Student: The loop that catches my eye on this target carries a pair of cysteines. The protein is the periplasmic component of the mercuric transport system from Candidatus Thioglobus sp., and the binder is a nanobody.
Target sequence: MLCMMLLVGGSAVALEKLKMVSLAVPTMNCAMCPITVSKSLMNIPGVQIVDAQLEEGIVQVSFNDQVTGIDAMTYATKMAGYPSYLIKE
Starting binder sequence: QVQLQESGGGLVQAGGSLRLSCKASGITISNYLMTWYRQAPGKERELVALISTSGKAYTVDSVKGRFTISRDNVQNTVYLEMNNLKPEDTAVYYCNAVRPGYGLDYWGQGTQVTVSS

Predicted structure:
Amino acid sequence: MLCMMLLVGGSAVALEKLKMVSLAVPTMNCAMCPITVSKSLMNIPGVQIVDAQLEEGIVQVSFNDQVTGIDAMTYATKMAGYPSYLIKE
Amino acid sequence: QVQLQESGGGLVQAGGSLRLSCKASGITISNYLMTWYRQAPGKERELVALISTSGKAYTVDSVKGRFTISRDNVQNTVYLEMNNLKPEDTAVYYCNAVRPGYGLDYWGQGTQVTVSS
């Protein structure tokens, strides 16, 4: 349920601009590692959804590319102790 | 005891190809996140490609379309096929195995790849 889905005054436009990327975080080898990585990303203004997949070694990030970008995300995970890399299939 | 043994490195001219192998013993690679890293002199070690426990393969943008990671669970070996090699690909290439959730992390000794212009 999107509480900001009242399509008045352009509010819905911002929700349509979310982008999704995958970051490799191969150092996530412990049970708590995905939590630390997720918190480091959720602290970034513009990051909306973080799905850290321990078994796959990746984290998927949905974000507003008008507010933040890949460099902020990889910096945040690196400073949390988990260097990350933008990856493509 | 666990060992990751890289092979297949060497000297190649720009535009050439190499296939790196990482033969594992003491572990079953299908349970591990398998990753290729590289390190050029004076630079930090960086990820090149990974293949997840589900078998899904990923590469960094700088090698996409040129490098392919794959694995053979029967031979317990991971490969990195490197095509259209460039001088900036010159580095020691390392194989890494991580068992998600178990805190297990293993490294090979590395294999040198040198790309001449």
């Amino acid at each position: 349920m999107l509480c900001m889905m009242l399509l008045v005054g352009g509010s819905a436009v911002a929700l349509e601009k979310l982008k999704m990327v995958s970051l490799a975080v191969p150092t996530m080898n412990c049970a708590m590692c995905p939590i630390t990585v997720s918190k480091s990303l959720m602290n970034i203004p513009g990051v909306q959804i973080v799905d850290a997949q321990l078994e796959e070694g990746i984290v998927q990030v949905s974000f507003n590319d008008q507010v933040t970008g890949i460099d902020a995300m990889t910096y945040a995970t690196k400073m949390a102790g988990y260097p990350s890399y933008l990856i493509k299939e | 005891q666990v060992q990751l043994q890289e092979s297949g490195g060497g000297l190649v001219q720009a535009g050439g190809s190499l296939r790196l192998s990482c033969k594992a013993s003491g572990i079953t690679i299908s349970n591990y996140l398998m990753t290729w890293y590289r390190q050029a002199p004076g630079k930090e070690r960086e990820l090149v490609a990974l293949i997840s426990t589900s078998g899904k393969a990923y590469t960094v943008d700088s090698v996409k379309g040129r490098f392919t990671i794959s694995r053979d669970n029967v031979q317990n070996t991971v490969y990195l096929e490197m095509n259209n090699l460039k001088p900036e690909d010159t580095a020691v290439y390392y194989c890494n195995a991580v068992r998600p959730g178990y805190g297990l992390d293993y490294w090979g000794q590395g294999t040198q790849v040198t790309v001449s212009s």
What surrounds those cysteines where the binder sits?

Tutor: The first of them, Cys30, is part of the site, and proteins of this family use such a pair to hold mercuric ions. The binder's listed contacts, though, fall on its neighbour, target Asn29. Three CDR3 residues of the binder, Gly101, Tyr102 and Gly103, hydrogen-bond with Asn29 backbone to backbone. Beyond that loop lie a nonpolar patch (target Pro26, Leu54, Ile58, Ile87) and several charges (target Glu55, Glu56, Lys78, Lys88, Glu89). Nothing here has been measured: the structures and the effects on binding are all computed.

Student: The first design joins S52D + V98N. In the template, binder Ser52 in CDR2 hydrogen-bonds to target Glu56 and sits against it, while binder Val98 in CDR3 packs against target Asn29. Is binding lost with S52D + V98N?

Tutor: Yes, the predicted binding declines sharply, and the template stays as it is. The model no longer settles on one placement for the binder, so there are no new contacts to read. Asp52 would put a negative charge beside the negative Glu56, which may be part of the trouble. Val98 also gives up a nonpolar side chain, and the pair can't be separated.

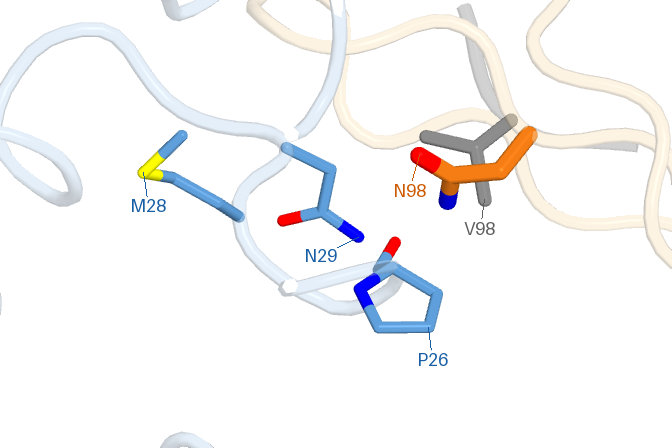
Close-up of V98N, with the old side chain gray, the new one orange and target residues Pro26, Met28 and Asn29 blue. Here and below, any dashes link polar atoms that lie close in one sampled model; the text goes by what most predictions agree on, which may be fewer bonds.

Student: Next is Y102L, at one of the CDR3 residues that hold target Asn29. Explain what it does to the binding of the binder.

Tutor: It leaves predicted binding about unchanged, so the template stays. Leu102 keeps the hydrogen bond to Asn29, which is made by the binder's backbone and not by the side chain. That probably explains why the aromatic ring can go at so little cost.

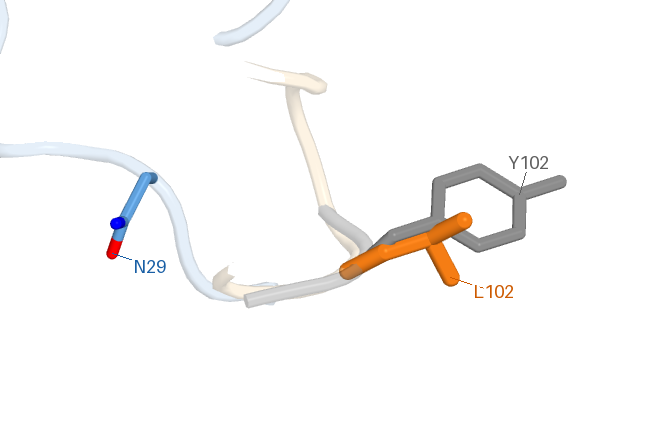
Close-up of Y102L beside target residue Asn29.

Student: Then T53I. Binder Thr53, in CDR2, uses its side chain to hydrogen-bond to the backbone of target Glu55. Does the mutation hurt or help?

Tutor: Neither, according to the prediction, and the template is kept. Ile53 can't make that hydrogen bond and has only a slight contact with Glu55. The salt bridge between binder Lys56 and target Glu89 also disappears from the model. Since the predicted binding hardly moves, the Thr53 bond probably contributes little.

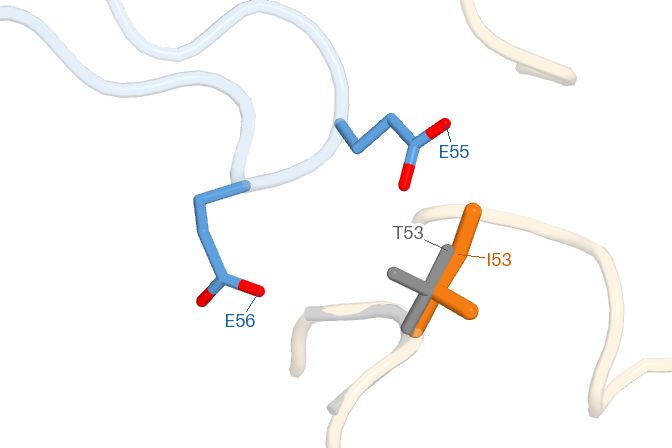
Close-up of T53I, with target residues Glu55 and Glu56.

Student: What about R99L? Binder Arg99 is in CDR3 and only grazes target Asn29. In which direction does the mutation push binding?

Tutor: Nowhere; the predicted binding stays put, and so does the template. Leu99 grazes Asn29 just as the arginine did, and binder Tyr37 now packs against target Pro26. The positive charge at 99 had no acidic partner on the target, so losing it is plausibly cheap.

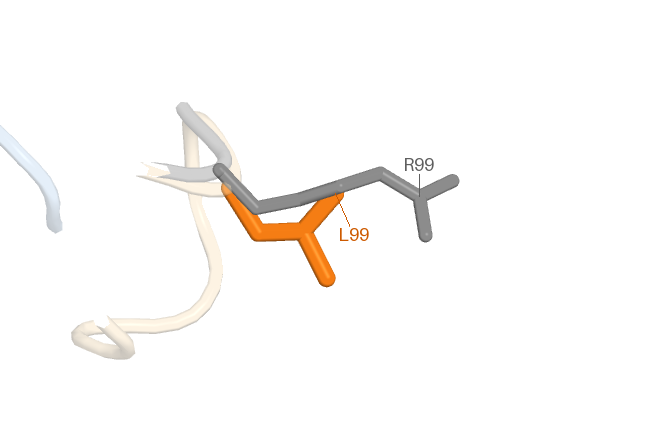
Close-up of R99L, where no target residue is close enough to be drawn.

Student: Now L50F. Binder Leu50, in CDR2, has only light contact with target Ala24 and Glu56. Is binding lost?

Tutor: No, it's preserved in the prediction, at about the same level, and the template doesn't change. Phe50 covers much more of the target, packing on Ala24, Gly57, Ile58 and Ile87. But two contacts near the edge go missing: the salt bridge from binder Asp61 to target Lys88, and the hydrogen bond from binder Lys64 to the backbone of target Glu89. The gain and the losses may roughly cancel.

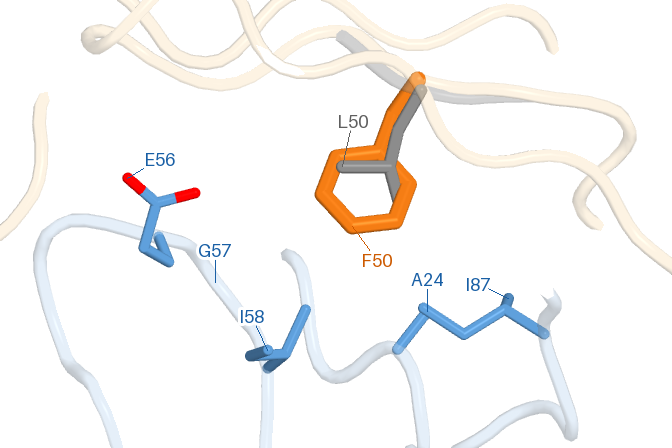
Close-up of L50F, with target residues Ala24, Glu56, Gly57, Ile58 and Ile87.

Student: The same position comes up again in L50Y + G103T, now together with the CDR3 glycine whose backbone bonds with target Asn29. Explain what this pair does to the binding of the binder.

Tutor: It impairs it badly, as modelled, so the template stays. The binder has no dependable placement on the target any more. Threonine is bulkier than glycine and may not fit where Gly103 lies close to Asn29. Tyr50 could equally be at fault, because the two mutations are never tried apart.

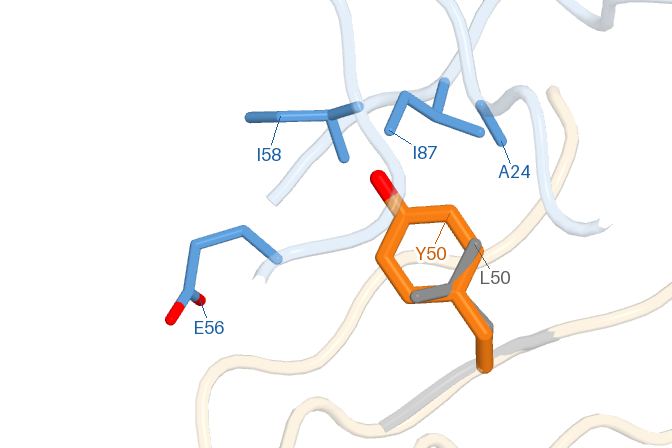
Close-up of L50Y laid onto the template's pose, with target residues Ala24, Glu56, Ile58 and Ile87.

Student: P100L is next. Binder Pro100, in CDR3, packs against target Leu54 and Glu55. Does swapping it for leucine hurt or help?

Tutor: It hurts: binding is predicted to be weaker, and the template keeps its proline. The modelled interface is no longer reliable, so Leu100 has no contacts to compare. Leucine is nonpolar too, so loss of greasy character isn't the explanation, and the contacts offer no other.

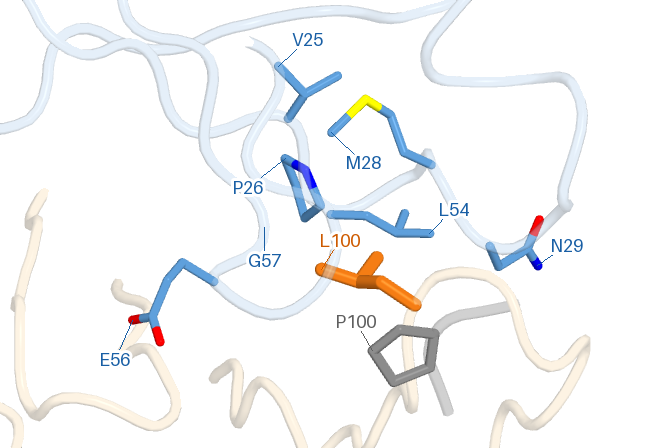
Close-up of P100L, with target residues Val25, Pro26, Met28, Asn29, Leu54, Glu56 and Gly57.

Student: The next design is S52H + T59D. Ser52 is the residue bonded to target Glu56, and binder Thr59, also in CDR2, pairs backbone to backbone with target Lys88. Which way does binding go?

Tutor: Downward, and by a large step in the prediction, so the template stands. Once more no trustworthy arrangement of the two proteins emerges. Histidine is much larger than serine and may not fit against Glu56 as Ser52 does. Asp59 changes at the same time, so the blame can't be assigned.

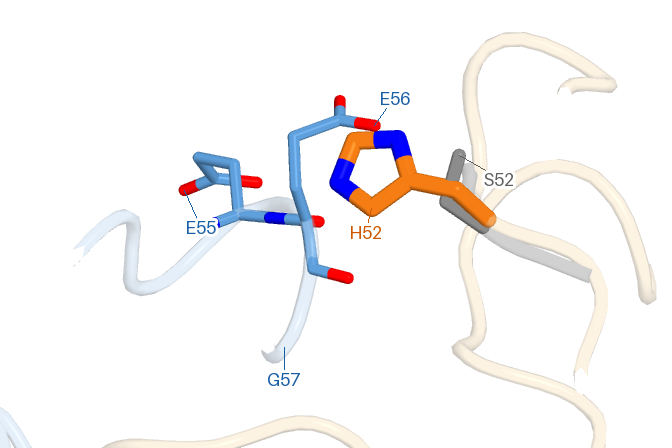
Close-up of S52H laid onto the template's pose, with target residues Glu55, Glu56 and Gly57.

Student: T59S + L104I looks much gentler. Binder Leu104, in CDR3, has no steady contact with the target. Is binding lost here?

Tutor: No, it's gained: the predicted binding is plainly better, and both mutations go into the template. Ser59 keeps the backbone hydrogen bond with target Lys88, and Ile104 just touches target Asn29. The salt bridge between binder Lys56 and target Glu89 drops out, so the contacts don't account for the improvement. Nor can we say which of the two mutations brings it.

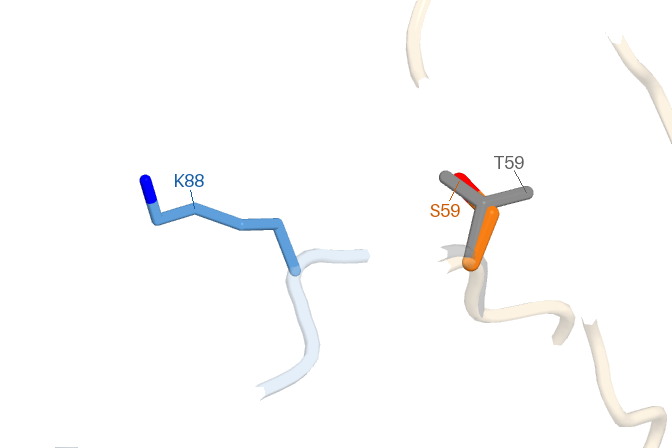
Close-up of T59S beside target residue Lys88.

Student: With Ser59 now in the template, S59E puts a negative charge near target Lys88. Explain what that does to the binding of the binder.

Tutor: It impairs it, by prediction, so Ser59 stays. No salt bridge with Lys88 appears. Instead the backbone bond to Lys88 is lost, and Glu59 only brushes target Ile87. Two contacts arise elsewhere, binder Tyr37 on target Pro26 and a hydrogen bond from binder Lys64 to the backbone of Lys88, but they don't make up for it. Target Glu89 is next along the chain, and its like charge may make a glutamate unwelcome.

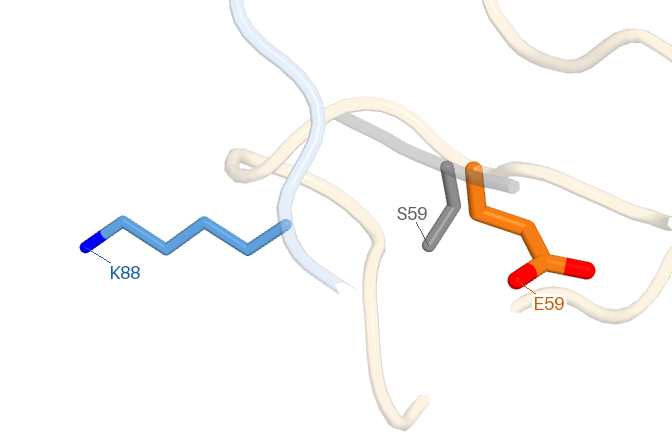
Close-up of S59E beside target residue Lys88.

Student: Y58R comes next. Binder Tyr58, in CDR2, packs against target Ile58, Ile87, Lys88 and Glu89. Does arginine hurt or help?

Tutor: It helps, plainly, in the prediction, and Arg58 joins the template. It forms salt bridges with target Glu56 and Glu89 while still packing on Ile58 and Ile87. A positive side chain near two acids is a likely reason for the gain. Around it, binder Leu50 now packs on target Ala24, Lys56 regains its salt bridge with Glu89, and Asp61 bonds backbone to backbone with target Leu86. The side-chain hydrogen bonds of binder Thr53 and Lys64 are lost.

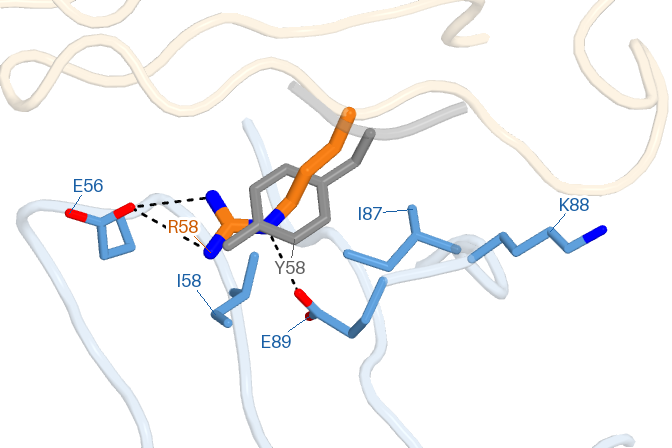
Close-up of Y58R, with target residues Glu56, Ile58, Ile87, Lys88 and Glu89.

Student: Back to CDR3 with P100Y, where proline still packs on target Leu54 and Glu55. In which direction does tyrosine push binding?

Tutor: Downward, the model says, so Pro100 remains in the template. Tyr100 still packs on Leu54 but no longer on Glu55. Binder Thr53 and Lys64 pick up hydrogen bonds to target Glu55 and to the backbone of Lys88, while Asp61 loses its bond with Leu86. The large, rigid ring may simply suit this spot poorly.

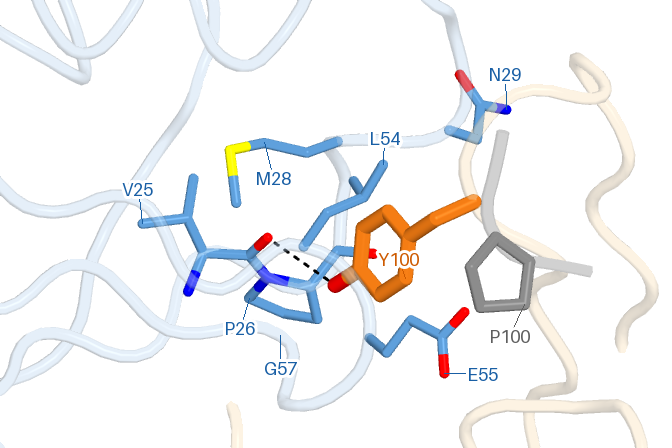
Close-up of P100Y, with target residues Val25, Pro26, Met28, Asn29, Leu54, Glu55 and Gly57.

Student: R58Y + S59T puts the starting residues back at both CDR2 positions. Is binding lost?

Tutor: Yes, the expected binding declines, and the template keeps Arg58 and Ser59. Tyr58 hydrogen-bonds to target Glu56 and packs on Ile58, Ile87 and Glu89, but both salt bridges are gone. Thr59 does have its backbone bond with Lys88, yet that isn't enough. Losing the positive charge fits the earlier gain from Y58R alone, although this pair doesn't isolate it.

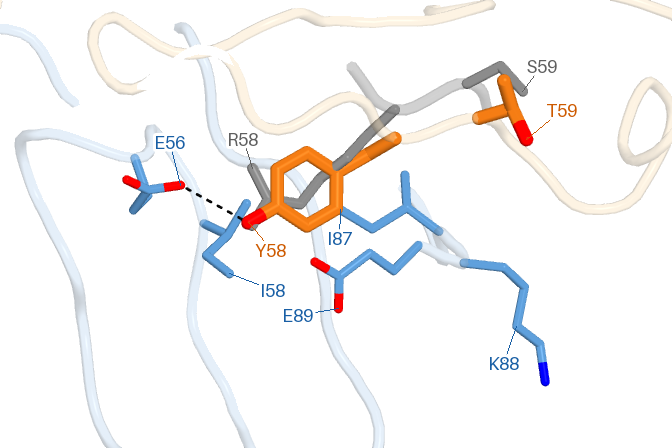
Close-up of R58Y + S59T, with target residues Glu56, Ile58, Ile87, Lys88 and Glu89.

Student: P100H offers a smaller ring that can also hydrogen-bond. Explain what it does to the binding of the binder.

Tutor: It impairs it, as predicted, and proline stays in the template. On paper His100 gains: it still packs on target Leu54 and Glu55, and its side chain adds hydrogen bonds to the backbone of target Met28 and Leu54. More contacts don't mean better predicted binding here. Perhaps a polar ring pays too much to leave water.

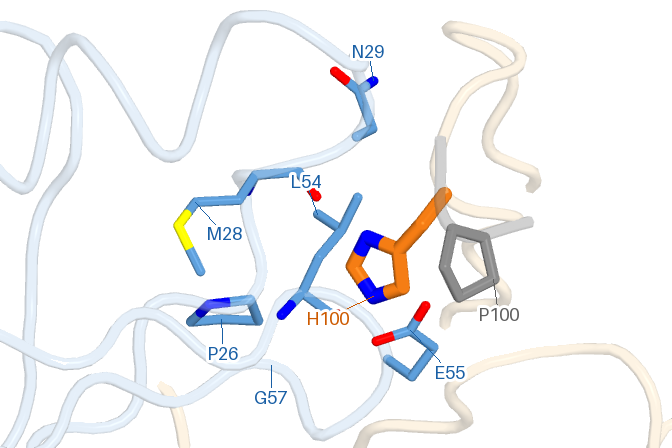
Close-up of P100H, with target residues Pro26, Met28, Asn29, Leu54, Glu55 and Gly57.

Student: And P100M, with a side chain that is nonpolar but flexible? Does it hurt or help?

Tutor: It helps, with a plain predicted gain, and Met100 enters the template. It packs on target Leu54 and Glu55 as proline did and reaches Asn29 as well. Binder Leu33, in CDR1, now packs on target Glu56. A long, unbranched, nonpolar chain can probably adapt to this surface better than a ring can.

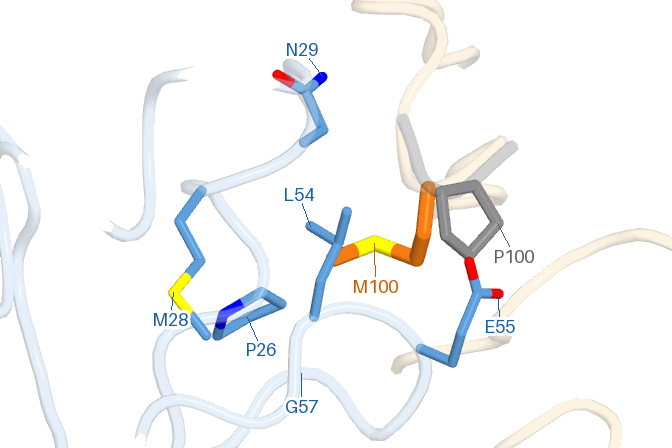
Close-up of P100M, with target residues Pro26, Met28, Asn29, Leu54, Glu55 and Gly57.

Student: Then L33M tries methionine at that CDR1 leucine. In which direction does it push binding?

Tutor: Downward in the prediction, so Leu33 stays. Met33 packs on target Pro26 instead of Glu56, and binder Tyr37 joins it on Pro26. Both side chains are nonpolar and similar in size, and these contacts don't really explain the drop.

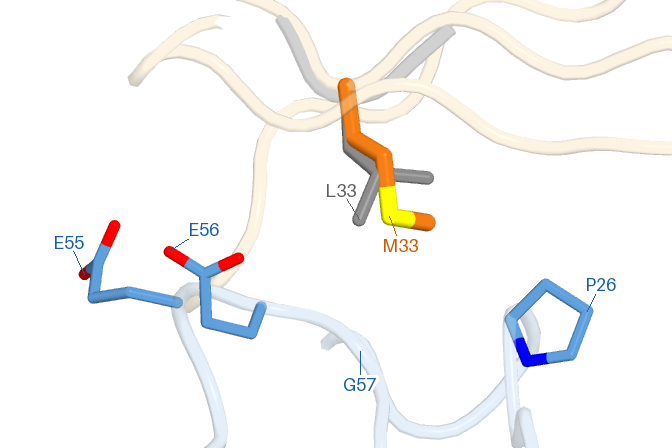
Close-up of L33M, with target residues Pro26, Glu55, Glu56 and Gly57.

Student: So which design is the best overall?

Tutor: The template as it now stands, with T59S, L104I, Y58R and P100M. Its binding is predicted to be far better than the starting design's, with a confidently modelled interface.
Final binder sequence: QVQLQESGGGLVQAGGSLRLSCKASGITISNYLMTWYRQAPGKERELVALISTSGKARSVDSVKGRFTISRDNVQNTVYLEMNNLKPEDTAVYYCNAVRMGYGIDYWGQGTQVTVSS

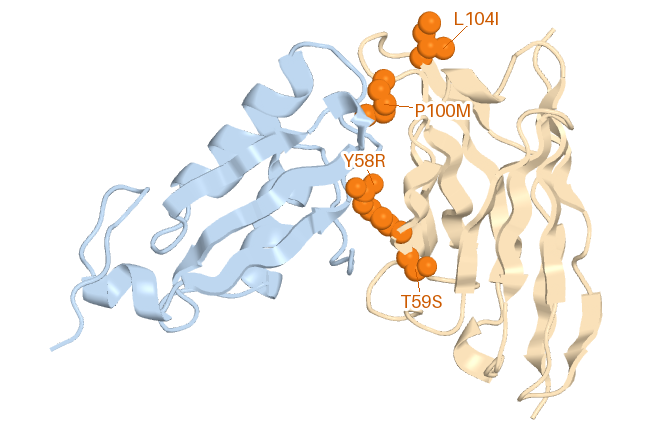
The whole final complex, target pale blue and binder pale orange, with the side chains that differ from the start as orange spheres.

Student: What does this target want from a binder, then?

Tutor: At 58, the predictions favor a positive side chain that can pair with target Glu56 and Glu89 and still lie on Ile58 and Ile87. Arginine does this better than tyrosine. At 100, they favor a flexible nonpolar chain over target Asn29, Leu54 and Glu55. Methionine beats proline, whereas tyrosine and histidine fall behind it. Leucine also fell short, though in the earlier template, so being nonpolar isn't sufficient.

At 59, a small side chain looks best, and glutamate is one to avoid. Serine arrived together with L104I, so its own share is unknown. Leucine is preferred over methionine at 33. Small Ser52 beside target Glu56 seems worth keeping, as do Val98 and Gly103 near Asn29, but those warnings come only from paired mutations. Positions 53, 99 and 102 tolerate the single changes tried, and 50 accepts phenylalanine.

In the framework, binder Glu44 pairs with target Lys78 and Leu47 packs on Pro26 and Tyr85. Neither was varied, so keeping them is only the cautious choice.